# Reading mutations in a minibinder for a cyclic nucleotide-binding protein

The target, a cyclic nucleotide-binding domain-containing protein from Acidimicrobiales: MTRRASQPDDAVVAALARVDLFSDLTTADLQQIAAMCRPERFESGSEIVAQGDTSGRFYLVLEGTADIIVNGAKVGEVGPGGSFGEIAVIDRGPRSASVQATSALQACSVASITLRPLLKEHPEMSYRLLVGVCHLLRRVQGTLVT

The starting binder, 65 residues long: SERRREIRELGEELQAELEKLARREEEEEDEEKRRIIRELMYIIASLLDILGFDKAAEVLRRLAQ

The two are predicted to dock like this:
């Protein structure tokens, strides 16, 4: 239990592996992304991201909890091992929801300005992401057709 | 270089699929399904844009309207 603080990369890598878009990445790929993570801490009540923002940042929650809020109404929550902003980090589009900490919260984050060059410089990682997108496409298309 | 060729080929295939998804999104009346299609379009187009496929960037700009 106490070793958690001494091995943030292991916990980050494990949590990254659970992100559906990253499911085809290797451990080495995930370690490279994890190395770019910036630790962030938020106090209870803090707004981590605001609906409509275009900051382009992915967050991985390591400790604590947050609410997902759309148009002023809570629609969900996220806790340890959960993530948000995986689309925003790629497309820098307007966020569809606000995320507000409901406890003291520890996260790590990856900025789009950091992730995009990594993908361009690592064709093997980029190929595995494209394959992952193909898998996602097939699953979604099968659902939509039926 | 073989990997680069595979990326180009897969990316071109995904661009064609993105165009099909755009037409389906416009025709879909179920709001939940339309939202799912738009999210998939954003993911595909965004990754292709990062990798330099110019038509993907145009789709992203249209979706942001």
């Amino acid at each position: 239990m106490t070793r958690r603080a001494s091995q943030p990369d292991d916990a980050v890598v494990a949590a990254l592996a659970r992100v559906d878009l990253f499911s085809d990445l290797t451990t080495a790929d995930l370690q490279q992304i994890a190395a770019m993570c910036r630790p962030e801490r938020f106090e209870s009540g803090s707004e981590i991201v605001a609906q409509g923002d275009t900051s382009g940042r992915f967050y991985l929650v390591l400790e604590g909890t947050a609410d997902i809020i759309v148009n002023g109404a809570k629609v969900g929550e996220v806790g340890p091992g959960g993530s948000f902003g995986e689309i925003a980090v790629i497309d820098r589009g307007p966020r569809s929801a606000s995320v507000q900490a409901t406890s003291a919260l520890q996260a790590c984050s990856v900025a789009s300005i950091t992730l995009r060059p990594l993908l361009k410089e690592h064709p093997e990682m980029s190929y595995r992401l494209l394959v992952g997108v193909c898998h996602l496409l097939r699953r979604v298309q099968g659902t939509l057709v039926t | 270089s073989e990997r680069r060729r595979e990326i180009r080929e897969l990316g071109e295939e995904l661009q064609a699929e993105l165009e099909k998804l755009a037409r389906r999104e416009e025709e879909e009346e179920d709001e939940e399904k339309r939202r799912i299609i738009r999210e998939l379009m954003y993911i595909i187009a965004s990754l292709l844009d990062i990798l330099g496929f110019d038509k993907a960037a145009e789709v992203l700009r249209r979706l942001a309207q």

The site is a largely hydrophobic helical surface running from target R116 to L144, with loops alongside. The binder covers it with helices 1 and 2. All structures and outcomes here are a model's predictions, presumably reasonable but not measured.

Each candidate is built from and compared with the reference, the best design so far. Mutations are always in the binder.

## 1. L40I, Y42W, S46G

How do three helix 2 mutations, L40I, Y42W and S46G, fare? They come out behind in the prediction. I40 keeps target L137 and V140 but loses L136. W42 rests on target D91, which tyrosine only brushed, while G46 loosens the contact with I90. Glycine may also weaken the helix, though no single cause is isolated.

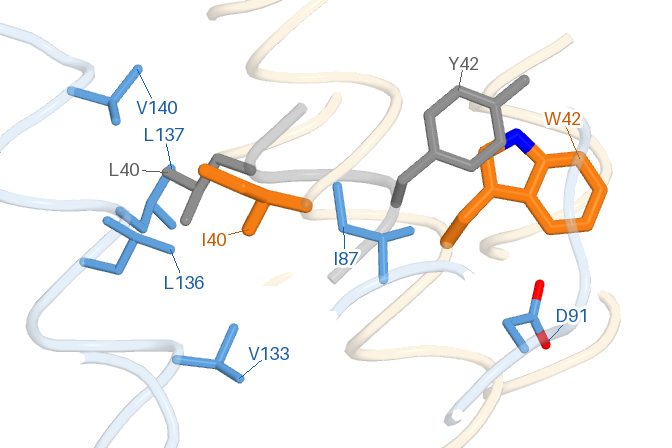
L40I and Y42W with target D91, L136, L137 and V140 (old side chains gray, new orange, target residues blue). In every panel, a dashed line is a polar contact in that particular model; the text counts only contacts that most of the models share.

## 2. L14M, L40I, I50E

What if L40I joins L14M in helix 1 and I50E in helix 2? The candidate falls far behind, with no reliable placement. Binder L14 had touched target V133 and C134, and I50 had touched I90 and R116. Charge may suit position 50 poorly, even beside an arginine.

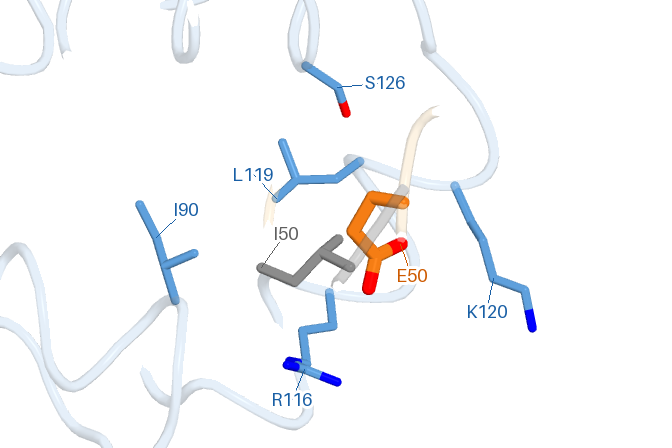
I50E with target I90, R116 and L119.

## 3. E39N, L40I

What about the helix 2 neighbours E39N and L40I? The prediction puts them far behind and cannot settle on a pose. Binder E39 had no stable target contact, so suspicion falls on L40I, whose branching near the backbone could disturb packing. It is not tested alone, however.

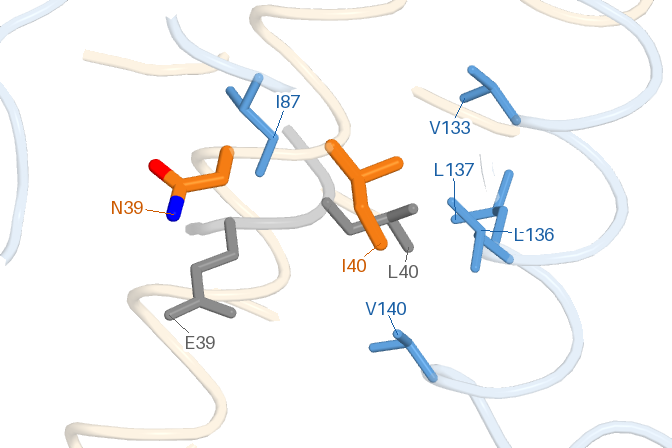
L40I and E39N with target I87, L136, L137 and V140.

## 4. L21I, K33H, L40R, L60F

How do L21I, K33H, L40R and L60F, spanning all three helices, compare? They trail by a wide margin, their docking uncertain. Binder L21 had grazed target L137, K33 lay against L144, and L60 had no lasting contact. L40R is a plausible liability, bringing charge to hydrophobic L136, L137 and V140.

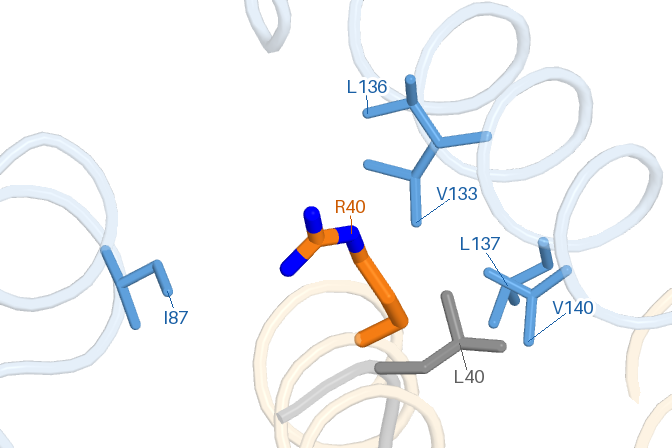
L40R with target L136, L137 and V140.

## 5. K33W

What does K33W alone do in helix 2? It comes out behind, without a dependable pose. Lysine's flexible carbon chain lay against target L144, where a rigid ring may fit less easily.

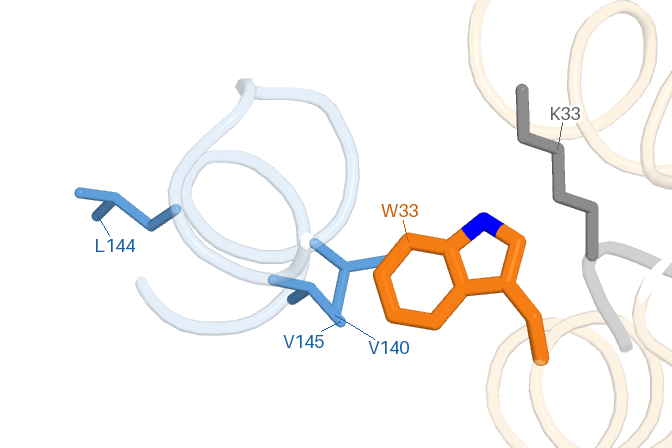
K33W with target V140, L144 and V145.

## 6. L21I, R24F, L40F, S46A

How do L21I and R24F in helix 1 fare with L40F and S46A in helix 2? The prediction places them behind. F24 trades a hydrogen bond to the target's L144 backbone for packing on Q141 and V145. F40 swaps V140 for V133, I21 settles against L137, and A46 adds D91. The binder shifts, and its R3, E6 and I7 lose target Y127, perhaps outweighing those gains.

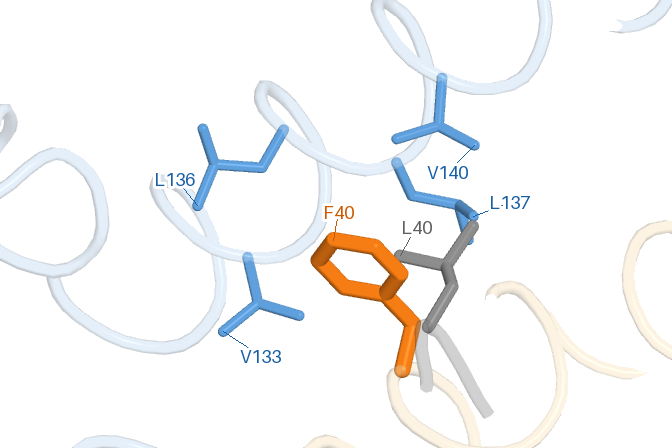
L40F with target V133, L136, L137 and V140.

## 7. R3T, L10I, L51S

What follows from R3T and L10I in helix 1, plus L51S in helix 2? This candidate lands behind, with no clear binding position. Threonine cannot reproduce binder R3's salt bridge to target E124. Binder L10 and L51 both covered target L130, for which polar serine seems a poor partner.

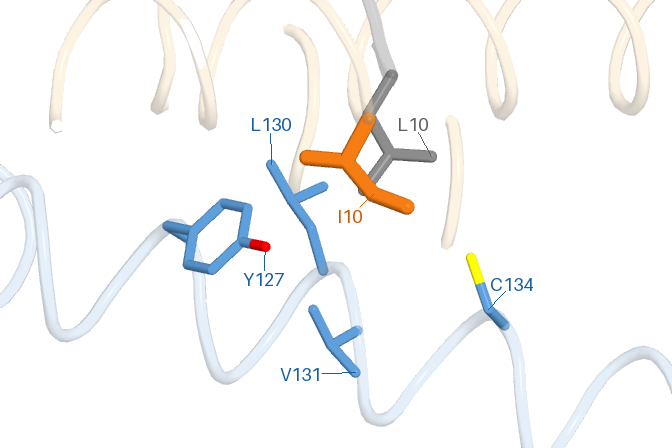
L10I with target Y127, L130 and C134.

## 8. I7V

Where does I7V in helix 1 finish? It comes out ahead in the prediction and becomes the reference. Valine keeps target Y127 and L130 and trades P123 for S126. Binder L10 gains Y127 and L14 gains L130, suggesting that the smaller side chain lets the helix seat better.

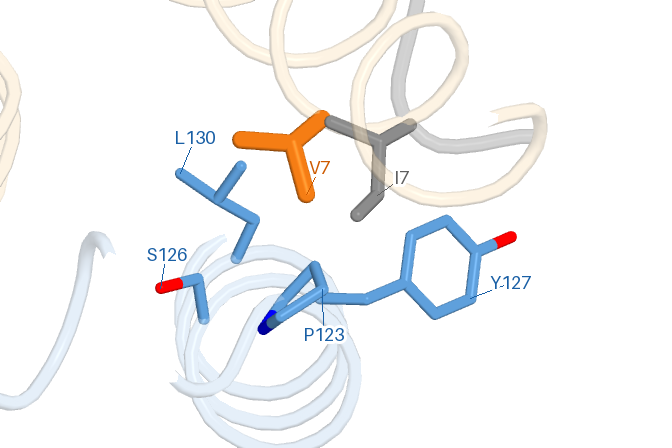
I7V with target P123, S126, Y127 and L130.

## 9. R3E, K33R, Y42W, I50Y

What happens with R3E in helix 1 and K33R, Y42W and I50Y in helix 2? They drop far behind, and the pose is unresolved. E3 would put a like charge beside target E124, replacing a salt bridge, while Y50 might crowd R116. The effects of R33 and W42 cannot be separated out.

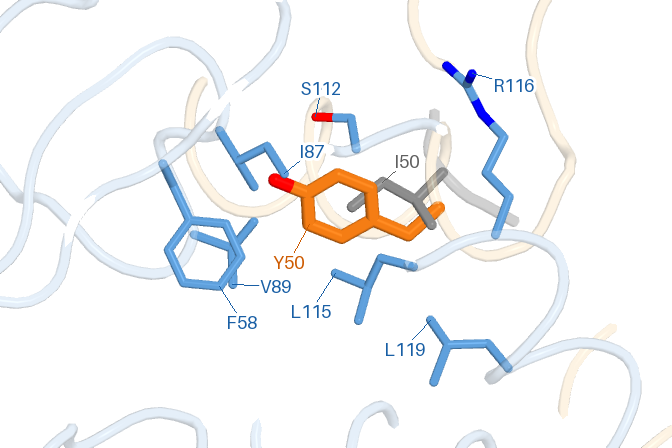
I50Y laid onto the earlier design's pose, with target L115, R116 and L119.

## 10. S1G, E39I

How do S1G at the chain's tip and E39I in helix 2 compare? They finish about level in the prediction, so the reference stays. Serine only skimmed target P123, and neither G1 nor either residue at 39 holds a lasting contact.

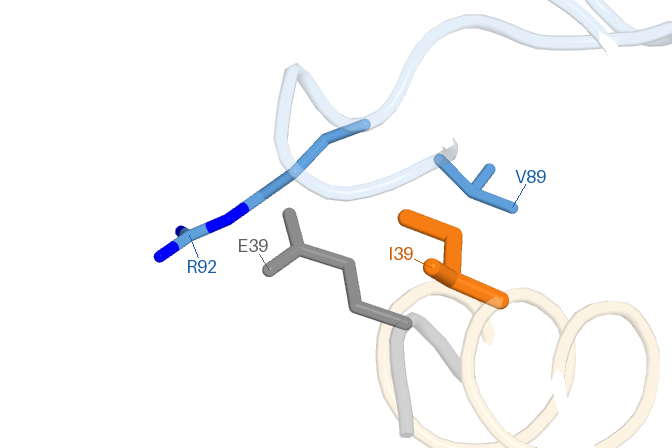
E39I with target V89 and R92.

## 11. L10F, L14M, I43Q

What comes of L10F and L14M in helix 1 with I43Q in helix 2? The result is far behind. Q43 leaves target L136 and hydrogen-bonds to the backbone of I87, I90 and D91 as the pose shifts. F10 retains only Y127, and M14 only C134. The new polar bonds apparently cannot repay the lost hydrophobic packing.

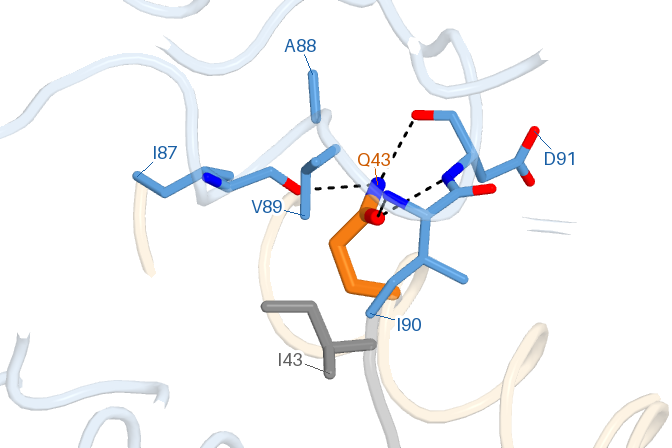
I43Q with target I87, I90 and D91, the old binder laid onto the new pose.

## 12. L51V

How does L51V in helix 2 fare alone? It ends far behind, with no trustworthy placement. Leucine spanned target L119 and L130, and valine may be too short with these particular binder neighbours.

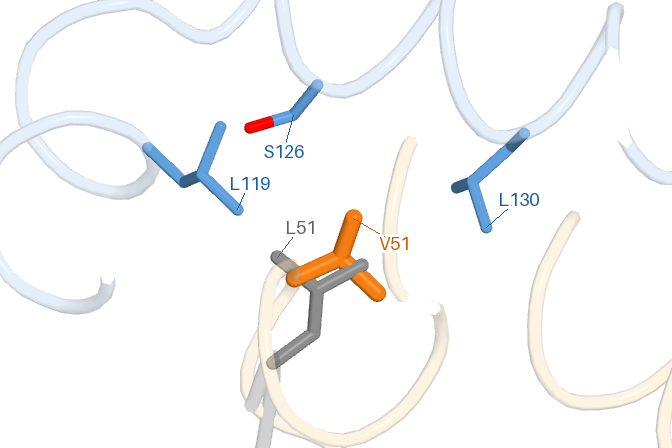
L51V laid onto the earlier design's pose, with target L119, S126 and L130.

## 13. D49Y, A57K

What about D49Y in helix 2 with A57K in helix 3? The pair moves ahead, and both are kept. Position 49 exchanges its salt bridge to target R116 for a hydrogen bond from its own backbone, while K57 just reaches D91. Binder Y42 gains target E86 and I50 gains L115, so better packing nearby may explain the result.

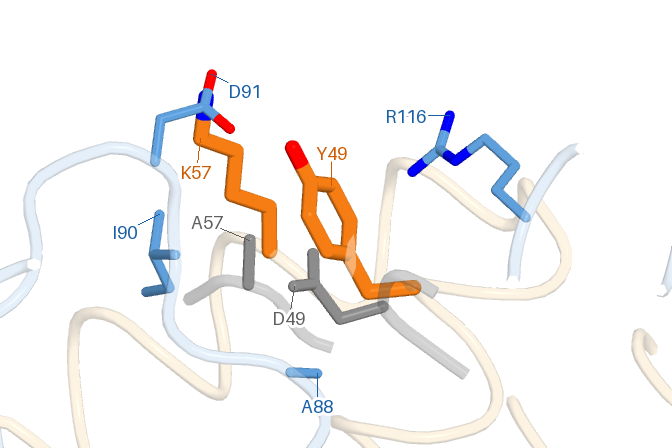
D49Y and A57K with target D91 and R116.

## 14. E13A, L47V, L51V

What if L51V comes with L47V in helix 2 and E13A in helix 1? The prediction puts this trio ahead, making it the reference. V47 keeps target L129 and V133, and position 13 stays off the interface. V51 keeps S126 and L130 but releases L119, which binder I50 picks up. That handover may explain why a mutation that lost alone is tolerated here.

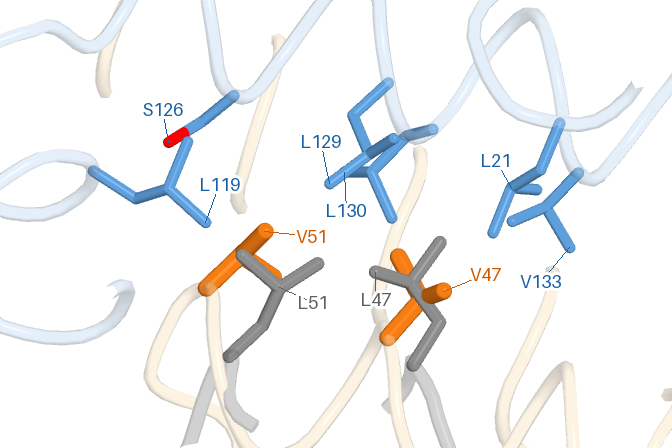
L47V and L51V with target L119, S126, L129, L130 and V133.

## 15. E6Q, K33R, S46R, I50L

How does E6Q in helix 1 fare with K33R, S46R and I50L in helix 2? They come out ahead, and all carry forward. Where serine only skirted a target loop, R46 packs on I87 and forms a salt bridge with E86. L50 keeps R116, trading L115 and L119 for I113. Q6 and R33 preserve contacts with Y127 and L144, and binder E39 now pairs with target R95. The charge pairs probably help, though credit is shared.

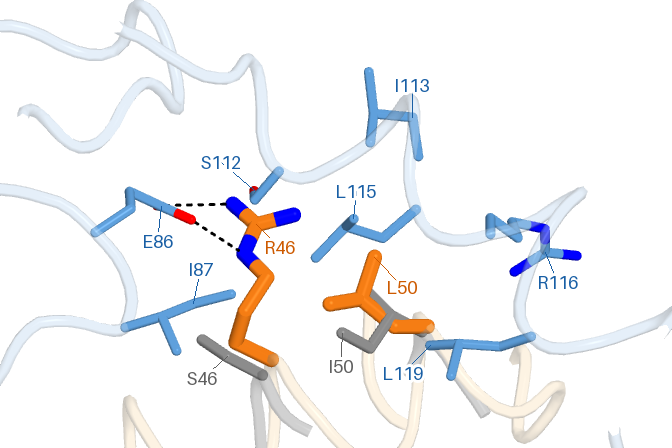
I50L and S46R with target E86, I87, I113 and R116.

## 16. V7Y

What does V7Y do in helix 1? It slips behind. Tyrosine keeps target S126 and L130 but loses P123 and Y127, and binder R4 loses its hydrogen bond to the K120 backbone. As with I7V, this suggests limited room.

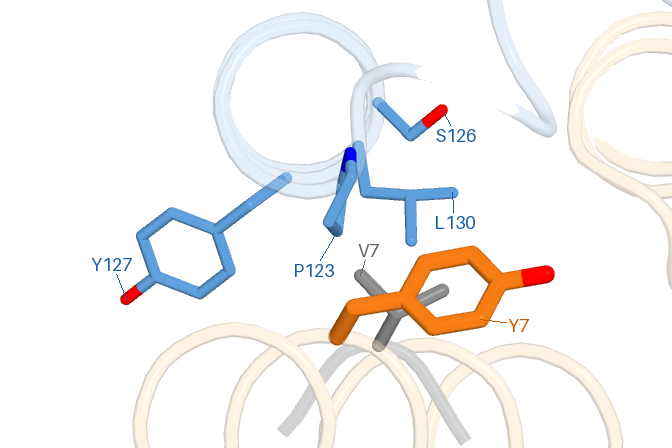
V7Y with target P123, S126, Y127 and L130.

## 17. L14D

And L14D in helix 1? It comes out far behind, with no convincing pose. Leucine covered target L130, V133 and C134, where burying aspartate's charge would probably be costly.

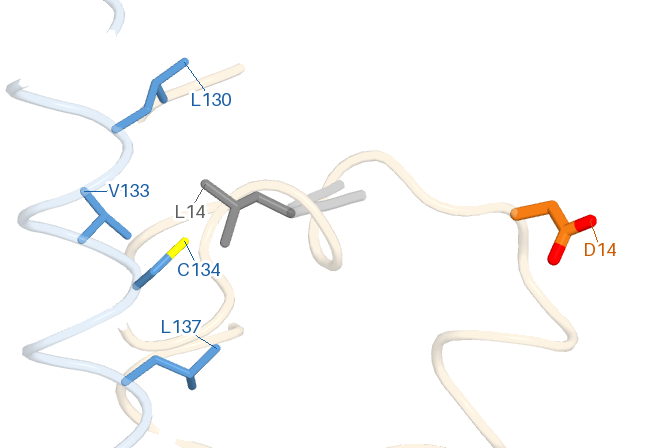
L14D laid onto the earlier design's pose, with target L130, V133 and C134.

## What the target wants

Candidate 15 is the overall best, far ahead of the start and with a confidently predicted interface. It carries E6Q, I7V, E13A, K33R, S46R, L47V, D49Y, I50L, L51V and A57K.

Its sequence: SERRRQVRELGEALQAELEKLARREEEEEDEERRRIIRELMYIIARVLYLVGFDKAKEVLRRLAQ

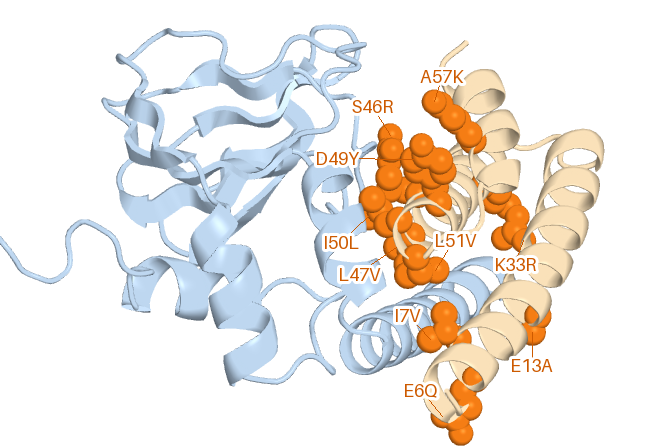
The final complex, with the target pale blue, the binder pale orange and side chains changed from the start as orange spheres.

The predictions favor an aliphatic core along target Y127 to V140: leucine at binder positions 10, 14 and 40, isoleucine at 43 and 44, and compact valine at 7. Valines at 47 and 51 are favored in combination, with L50 beside them against target I113 and R116. Position 33 appears to suit a long, flexible side chain against target L144.

Around that core, the best prediction pairs binder R3 with target E124, R46 with E86, E39 with R95 and D54 with R116, although no trial isolates these pairs.

The clearest things to avoid are aspartate at 14, large rings at 7 or 33, and shortening 51 by itself. Evidence from combined mutations also cautions against replacing R3 or L40, or putting polar side chains into the core.